The surface that this antibody Fv covered on its target, a bacterial nuclear transport factor 2 family protein, combined a largely aromatic pocket, a strand with neighbouring acidic and hydrophobic side chains, and a helix bearing arginines and glutamines. All structures and outcomes here were computed from a structural model and remain plausible but untested predictions.

Target sequence: MSEAIVQKQVEAYNSRDVNQFLSYYSQTITIYQHPDELLVSGLAQMKQRYGRFFEQNPELHCEIVNRIVFGPYVIDFEKVTGTTEKCVLEAVAIYRVEAGLIQQVYFL

Starting design: VH: QVQLVQSGAEVKKPGSSVKVSCKASGYTFGVAFDHWVRQAPGQGLEWIGVINEATGETAYNQKFKGRATITADKSTSTAYMELSSLRSEDTAVYYCARTDYLLRSSNYEKFVWGQGTLVTVSS VL: QIQLTQSPSSLSASVGDRVTITCSASSSVYSVYWYQQKPGKAPKAWIYKTSYLQSGVPSRFSGSGSGTDYTLTISSLQPEDFATYYCQQRSGSTRTFGGGTKVEIK

Computed backbone of the complex, before any changes:
Amino acid sequence: MSEAIVQKQVEAYNSRDVNQFLSYYSQTITIYQHPDELLVSGLAQMKQRYGRFFEQNPELHCEIVNRIVFGPYVIDFEKVTGTTEKCVLEAVAIYRVEAGLIQQVYFL
Amino acid sequence: QVQLVQSGAEVKKPGSSVKVSCKASGYTFGVAFDHWVRQAPGQGLEWIGVINEATGETAYNQKFKGRATITADKSTSTAYMELSSLRSEDTAVYYCARTDYLLRSSNYEKFVWGQGTLVTVSS
Amino acid sequence: QIQLTQSPSSLSASVGDRVTITCSASSSVYSVYWYQQKPGKAPKAWIYKTSYLQSGVPSRFSGSGSGTDYTLTISSLQPEDFATYYCQQRSGSTRTFGGGTKVEIK
């Protein structure tokens, strides 16, 4: 179920467990800044970015404010705290889940 | 507080090369993109290229392809831009600009800018 | 490669004037970004995603547009608004700036 996988990666993110976090993503994961800026391609890039990010932000926390679920898609309005910038960061993320793994993410 | 501090002004002769540094402080290095933009006297902004701090992958404005080389050093939190085969029209202020993509942050829509480095190319 | 053409390249205006700056793209873009630059300073992010003001930008500024045609408007020009304004588009990892519009004191 698409929502369950997305929720589990949020929980792993909030525990800063990089290996558990990555386990919810496909080997061919792509992450974009909408519409067409490629940020991440593949799990190796994911591990490098999120591993370093989790290590340097021990208070990191993502709150899901609102969620839309539609078939393979989950859309989350997120509030993130605990970064070095010391402000509340907002994001909208679109996840596509296929075969029990997140295949694609778009940040708006 | 995020800051980008660039190396000092340089005077160069035509045909030589220049390497401008951009040292980052107050944020996580290795997770963002470092862009380079120049501005000739009295002229507009011109994008040179970008490096992905995490992977080392680069992209360049076609105008500078073959002359510009952008690199990053995680151990010193420093990005570099080298421009070879300098000409008088390369006289400009060179800026580094960093976009942070913390992968759940609206801050992707803005640059943090260095103070600029004047490069003067004269015979 | 997308080209951005700003118009006018410069203008003279008085405090209190309404100012409109245009940015035309050679092909359709999703949004544009606006920067303000004062002499001797690095550019500052000003408007993102066409119409959204950066933090601290006065409400007299607005942005609009879609497709190939975008504008920045200052409803009542103030002394601190005399600067050069640049539009920018983003395509994948690349960026393109417009030529700039210098707003000068009349």
């Amino acid at each position: 179920m698409s929502e369950a996988i997305v929720q589990k990666q949020v929980e792993a993110y909030n525990s800063r467990d990089v290996n558990q976090f990555l386990s919810y993503y496909s080997q061919t994961i792509t992450i974009y800044q909408h519409p067409d800026e490629l940020l991440v391609s593949g799990l190796a890039q994911m591990k490098q970015r999120y591993g370093r990010f989790f290590e340097q932000n021990p208070e990191l926390h993502c709150e899901i404010v609102n969620r839309i679920v539609f078939g393979p898609y989950v859309i989350d309005f997120e509030k993130v705290t605990g970064t070095t910038e010391k402000c509340v960061l907002e994001a909208v993320a679109i996840y596509r889940v296929e075969a029990g793994l997140i295949q694609q993410v778009y940040f708006l | 507080q995020v800051q980008l501090v660039q190396s000092g002004a340089e005077v160069k002769k035509p045909g030589s090369s220049v390497k401008v540094s951009c040292k980052a402080s107050g944020y996580t290095f290795g997770v963002a993109f470092d862009h380079w933009v120049r501005q000739a006297p009295g002229q507009g902004l011109e994008w040179i290229g970008v490096i992905n701090e995490a992977t080392g992958e680069t992209a360049y404005n076609q105008k500078f392809k073959g002359r510009a080389t952008i690199t990053a050093d995680k151990s010193t939190s420093t990005a570099y831009m080298e421009l070879s085969s300098l000409r008088s029209e390369d006289t400009a202020v060179y800026y580094c600009a960093r976009t942070d993509y913390l992968l759940r942050s609206s801050n992707y829509e803005k640059f943090v800018w260095g103070q600029g480095t004047l490069v003067t190319v004269s015979s | 490669q997308i080209q951005l053409t700003q118009s006018p390249s410069s203008l003279s205006a008085s405090v209190g004037d309404r100012v409109t700056i245009t940015c035309s793209a050679s092909s359709s873009v999703y949004s544009v970004y606006w920067y303000q630059q004062k002499p001797g300073k690095a550019p500052k992010a000003w408007i993102y995603k066409t119409s959204y003001l950066q933090s601290g930008v006065p409400s007299r500024f607005s942005g609009s547009g879609s497709g190939t045609d975008y504008t920045l408007t200052i409803s009542s020009l103030q002394p601190e608004d005399f600067a050069t304004y640049y539009c920018q588009q983003r395509s994948g990892s690349t960026r393109t700036f417009g030529g700039g519009t210098k707003v000068e004191i009349k």

Residues are numbered sequentially along each chain. At the start, heavy-chain Leu103 and Arg104 of CDR-H3 reached into the pocket, while CDR-H1 and CDR-H2 lay along the helix carrying target Arg49. The light chain mainly met target His34 through Glu37. Each mutant was made from the working design, the best so far, and its substitutions were carried forward only if it improved on that design.

The heavy-chain S106T/E109Q mutant gave a gain in predicted affinity. Ser106 had formed a backbone hydrogen bond with target Glu90. Thr106 instead rested against target Leu108 and bonded to its backbone, which light-chain Lys49 ceased to do. Gln109 grazed target Gln33, where Glu109 had made no steady contact. Either the new packing or the removal of negative charge near an acidic surface may have helped. This mutant became the working design.

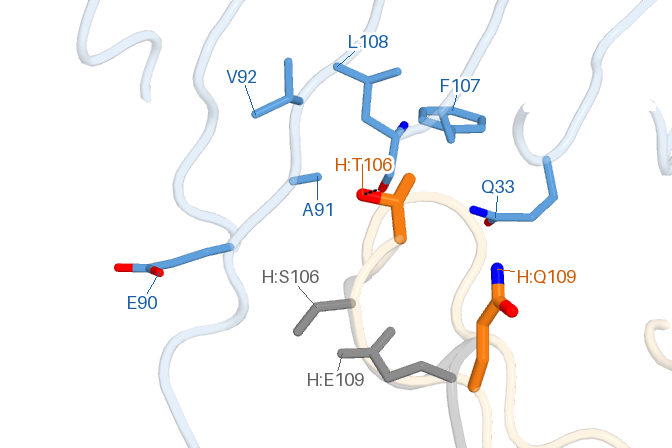
Heavy-chain S106T/E109Q, with old side chains in gray, new ones in orange, and target residues including Gln33, Glu90 and Leu108 in blue. These views use one predicted model apiece and draw its polar contacts as dashes; the description keeps to bonds found in a majority of the models.

Heavy-chain T55L with light-chain G92R could be called a loser for predicted binding. Leu55 kept threonine's contact with target Gln45 and added Leu38, while Arg92 kept the backbone hydrogen bond to target Asp36 and also pressed against it. Elsewhere, the heavy chain gained bonds to target Leu38 and Glu90 but lost contacts along the helix. The pair alone could not show which substitution was responsible.

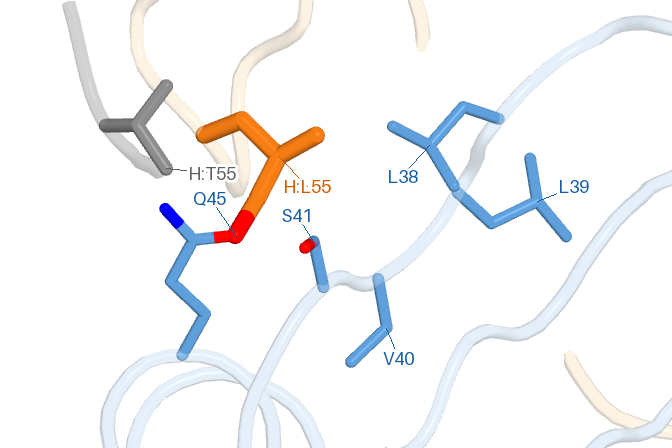
Heavy-chain T55L beside target Leu38, Ser41 and Gln45.

In the presence of heavy-chain N52E/R104L, modelled binding appeared greatly diminished, and the antibody could not be placed reliably. Asn52 had hydrogen-bonded to target Arg49. Arg104 had formed a salt bridge with target Glu78, bonded to Gln9 and Tyr95, and lain against Tyr13 and Phe107. Leucine can supply none of those polar interactions, a likely cause, although N52E may have contributed.

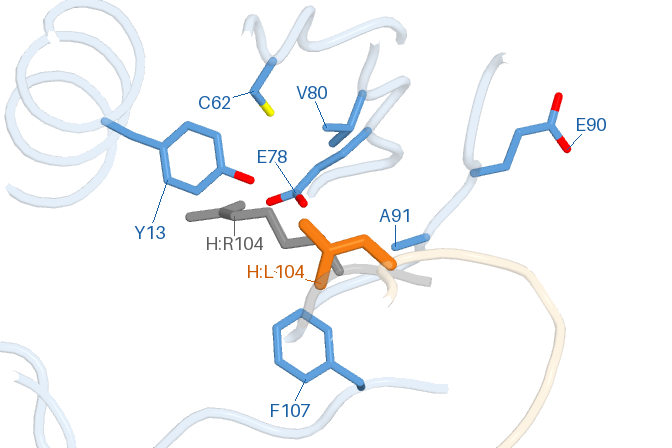
Heavy-chain R104L among target Tyr13, Glu78 and Phe107.

With light-chain G92R alone in place, predicted binding fell. Arginine again preserved glycine's backbone bond to target Asp36 and added packing there, so the contacts did not explain the decline. Glycine may allow a loop shape that larger residues resist. This substitution could also account for the earlier loss alongside heavy-chain T55L.

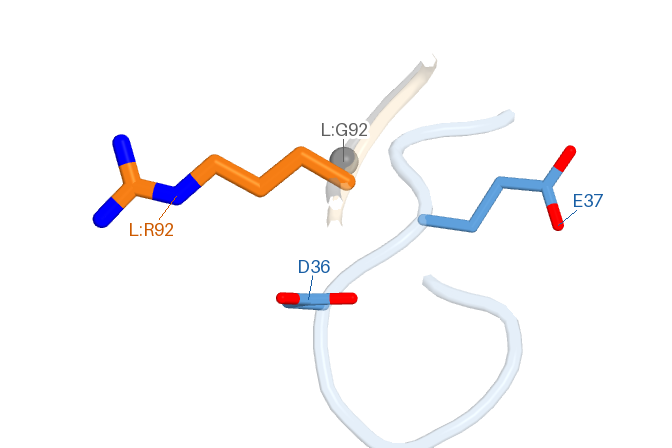
Light-chain G92R beside target Asp36 and Glu37.

Combining heavy-chain L102V with light-chain R95K brought a large loss of predicted affinity and left no dependable model of the complex. Leu102 had lacked a steady target contact, whereas Arg95 had formed a salt bridge with target Glu37. That made the lysine the likelier cause, though valine might have altered CDR-H3.

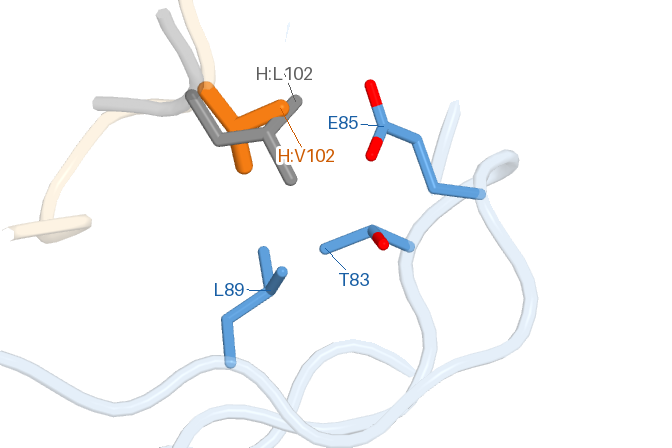
Heavy-chain L102V near target Thr83, Glu85 and Leu89.

Light-chain R95K by itself was a loser for predicted binding, by a wide margin. The salt bridge to target Glu37 dwindled to a marginal contact, and the antibody shifted, rearranging its contacts along the helix. Since lysine keeps the charge, arginine's longer reach and its flat, hydrogen-bonding guanidinium group probably mattered.

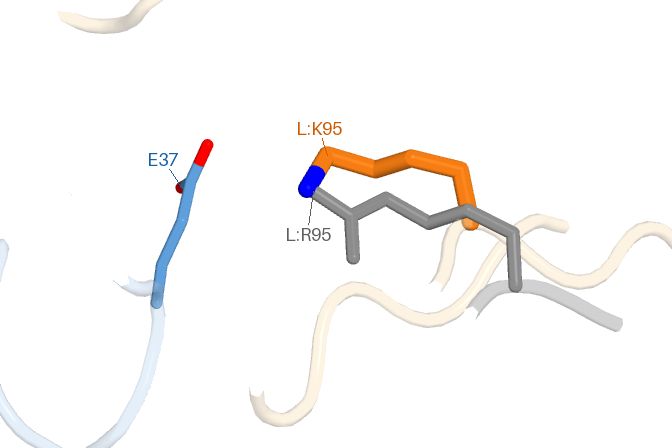
Light-chain R95K at target Glu37, with the old binder laid onto the new pose.

In the presence of light-chain Y30V, computed binding appeared diminished. Tyrosine had covered target His34 and Pro35, but valine reached only the proline. A broad aromatic ring seemed to suit this loop better than a short, branched side chain.

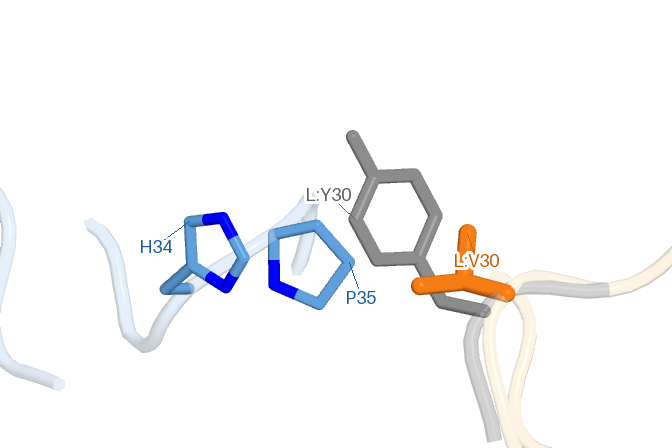
Light-chain Y30V beside target His34 and Pro35.

With heavy-chain A54D in place, predicted binding rose sharply. Alanine had touched target Arg49 and made a backbone hydrogen bond to Gln48. Aspartate formed a salt bridge with Arg49 and both packed against and hydrogen-bonded to Gln45. The antibody shifted as well, bringing heavy-chain Phe29 against target Phe53. Placing a carboxylate opposite the basic helix probably drove the gain, and this mutant became the working design.

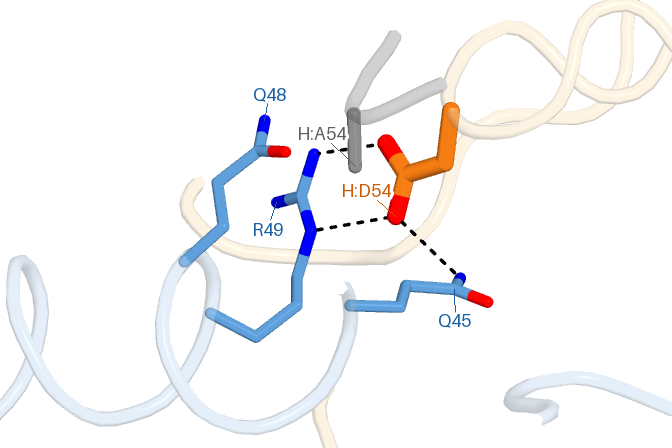
Heavy-chain A54D with target Gln45, Gln48 and Arg49.

The heavy-chain S105Y mutant showed a large loss of predicted affinity. Tyrosine contacted target Leu89, just as serine had, while heavy-chain Asp54 lost its hold on target Gln45 and heavy-chain Phe29 left target Gln56. The added bulk may have disturbed the antibody's seating without finding a new partner.

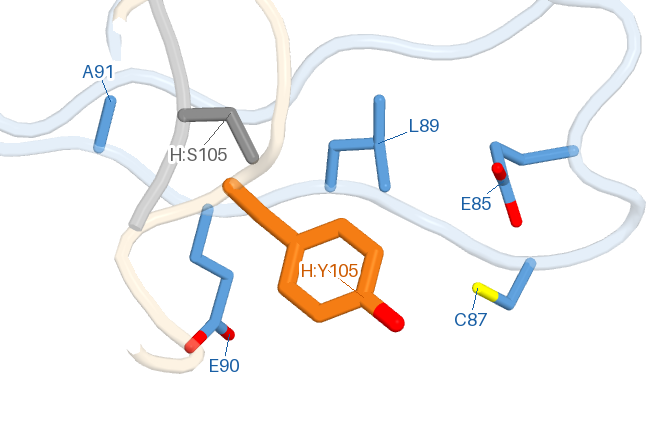
Heavy-chain S105Y near target Glu85, Leu89 and Glu90.

Heavy-chain V31H with light-chain G92H counted as a severe setback for predicted binding, and no trustworthy arrangement of the complex emerged. Val31 had rested on target Arg49, and the Gly92 backbone had bonded to target Asp36. An imidazole ring could have crowded either site, but the two effects could not be separated.

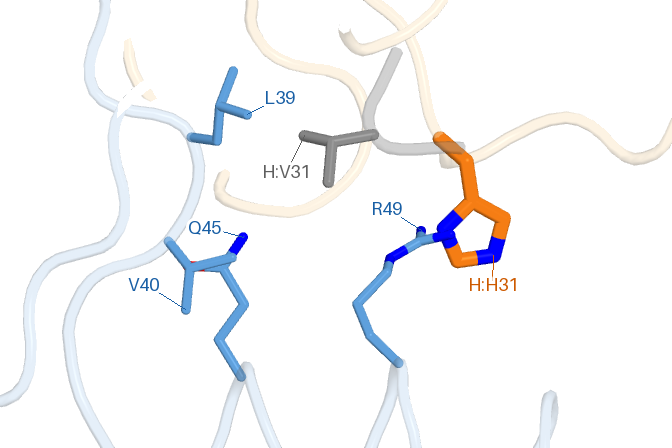
Heavy-chain V31H near target Leu39, Val40 and Arg49, with the mutant laid onto the earlier design's pose.

In the presence of heavy-chain T55L and light-chain S91K, modelled binding appeared enhanced. Thr55 had by now only skimmed target Gln45, whereas leucine settled against both Ser41 and Gln45. Lys91, like serine, scarcely reached target Asp36, although nearby light-chain Ser93 gained a hydrogen bond to target Glu37. Fuller packing or positive charge near the acidic strand may have helped, even as heavy-chain Lys74 approached the like-charged target Arg49. Both substitutions entered the working design.

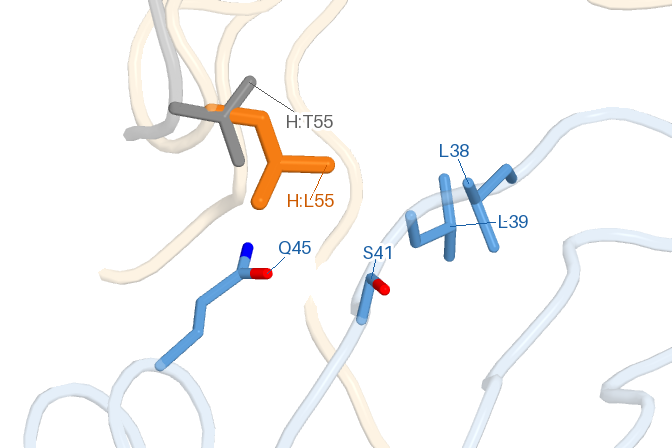
Heavy-chain T55L with target Leu38, Ser41 and Gln45.

With light-chain R95E in place, predicted binding fell steeply. The salt bridge to target Glu37 vanished, glutamate found no steady partner, and heavy-chain Tyr101 also lost its hydrogen bond to Glu37. Charge repulsion was plausible, but the lysine result suggested that losing arginine was costly in itself.

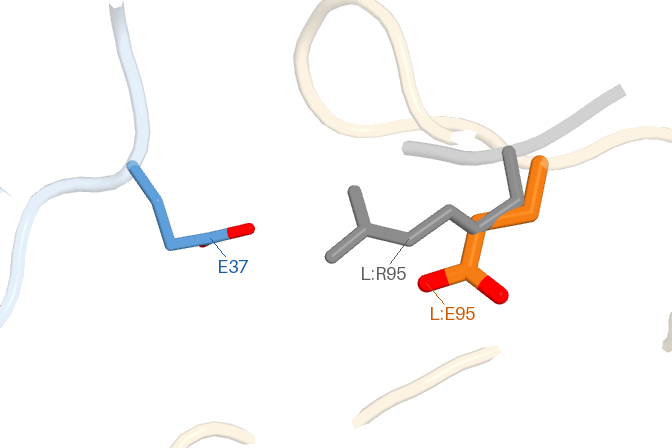
Light-chain R95E and target Glu37.

Heavy-chain V31Y/L102W produced a large loss of predicted affinity. Tyr31 added target Leu39 and Val40 to valine's contact with Arg49. Trp102 lay against target Phe53, Thr83 and Leu89, where leucine had made only glancing contact. However, heavy-chain Asp54 parted from target Gln45, and heavy-chain Leu103 from target Leu39. One or both rings may have gained contacts by displacing more useful ones.

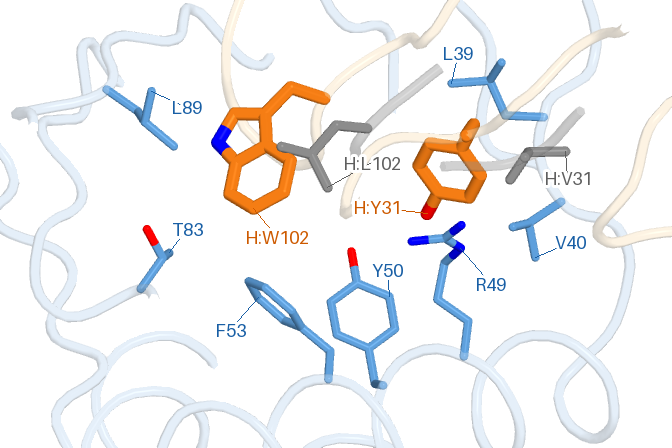
Heavy-chain V31Y/L102W among target Leu39, Val40, Arg49, Phe53 and Leu89.

Heavy-chain F33L/L55K was a decisive loser for predicted binding, with the antibody's position left uncertain. Phe33 had covered target Leu39, and Leu55 had met target Ser41 and Gln45. Removing the aromatic face, adding positive charge near the basic helix, or both could explain the result.

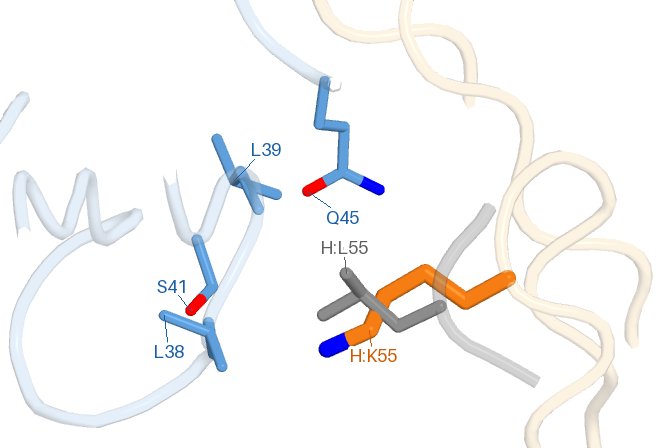
Heavy-chain L55K near target Leu38, Ser41 and Gln45.

In the presence of heavy-chain L103E and light-chain Y30W, computed binding appeared diminished. Leu103 had nestled among target Leu39, Val40, Tyr50 and Phe107. Glutamate retained only Phe107, while forming a salt bridge with target Arg49. Trp30 preserved tyrosine's contacts with target His34 and Pro35, so lost hydrophobic packing was the more likely cause.

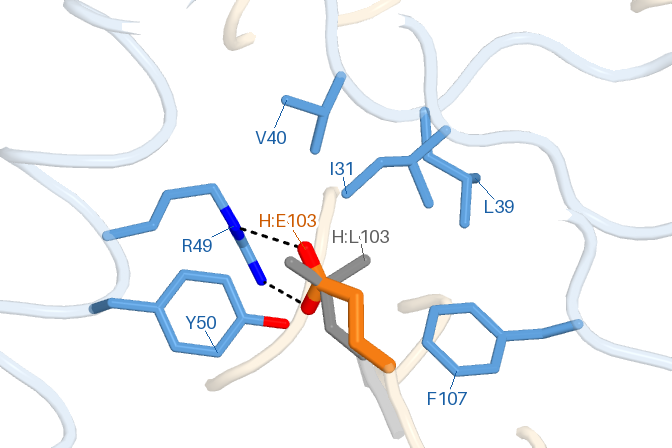
Heavy-chain L103E among target Leu39, Val40, Arg49, Tyr50 and Phe107.

With heavy-chain L55I/L103I in place, predicted binding fell greatly. Ile55 lost target Ser41 and only brushed Gln45, while Ile103 left leucine's hydrophobic cluster for a faint contact with target Phe53. Other CDR-H3 contacts with target Gln33 and Glu90 disappeared too. Isoleucine matches leucine in size but branches nearer the backbone, suggesting that shape mattered at one or both sites.

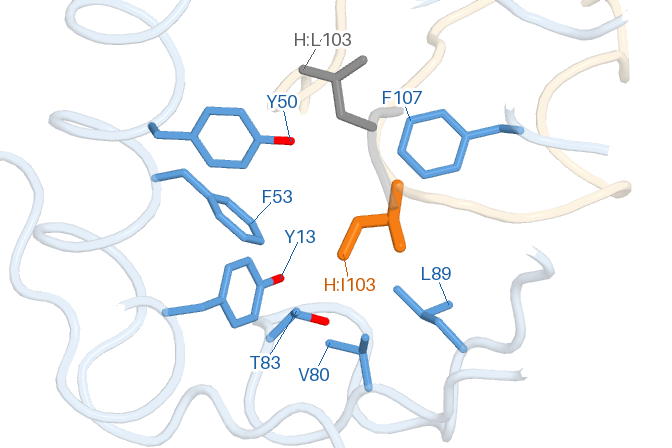
Heavy-chain L103I with target Tyr50, Phe53 and Phe107.

The heavy-chain F33H/S105R mutant gave a large loss of predicted affinity. His33 exchanged phenylalanine's packing against target Leu39 for hydrogen bonds to Glu37 and the Leu38 backbone. Arg105 kept serine's contact with target Leu89 and added a salt bridge to Glu85. New polar bonds must compete with water, and these may not have repaid the lost hydrophobic contact or the extra bulk at position 105.

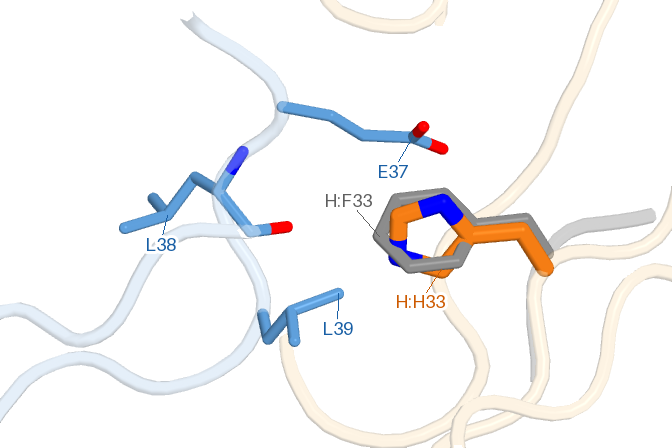
Heavy-chain F33H beside target Glu37, Leu38 and Leu39.

The best design overall carried heavy-chain A54D/T55L/S106T/E109Q and light-chain S91K. It was predicted to bind far better than the starting design, and its interface was modelled with confidence.

Final design: VH: QVQLVQSGAEVKKPGSSVKVSCKASGYTFGVAFDHWVRQAPGQGLEWIGVINEDLGETAYNQKFKGRATITADKSTSTAYMELSSLRSEDTAVYYCARTDYLLRSTNYQKFVWGQGTLVTVSS VL: QIQLTQSPSSLSASVGDRVTITCSASSSVYSVYWYQQKPGKAPKAWIYKTSYLQSGVPSRFSGSGSGTDYTLTISSLQPEDFATYYCQQRKGSTRTFGGGTKVEIK

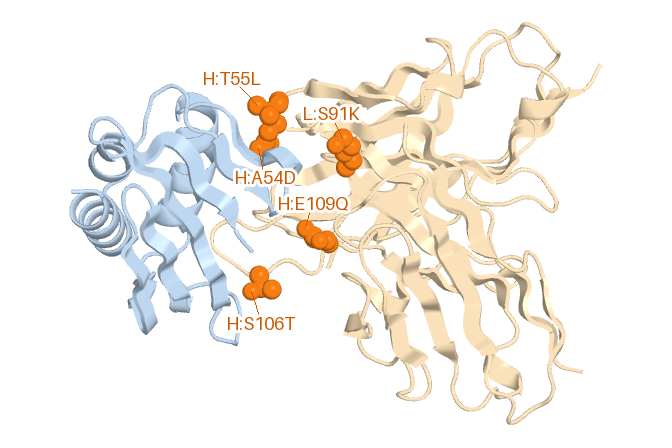
The whole final complex, with the target in pale blue, the binder in pale orange, and side chains that differ from the start as orange spheres.

Against this target, the predictions favored a CDR-H3 that filled the pocket with heavy-chain Leu103 for the hydrophobic cluster and Arg104 for target Glu78 and its polar neighbours, followed by a small residue at 105. Along the helix, they favored aspartate at heavy-chain 54 opposite target Arg49, the clearest single gain. The strand and adjoining loop were best served by light-chain Arg95 at target Glu37, light-chain Gly92 at target Asp36, and aromatic rings at light-chain 30 and heavy-chain 33. Heavy-chain Leu55, Thr106 and Gln109 and light-chain Lys91 belonged to favorable pairs, and the evidence for heavy-chain 33, 103 and 104 likewise came from double mutants.

The predictions disfavored replacing light-chain Arg95, even with lysine, and enlarging light-chain 92 or heavy-chain 105. Pairs that put a ring at heavy-chain 31, or charge or early branching at heavy-chain 55 or 103, also fared poorly. Matching the local shape and charge while preserving established interactions served predicted binding better than simply adding contacts.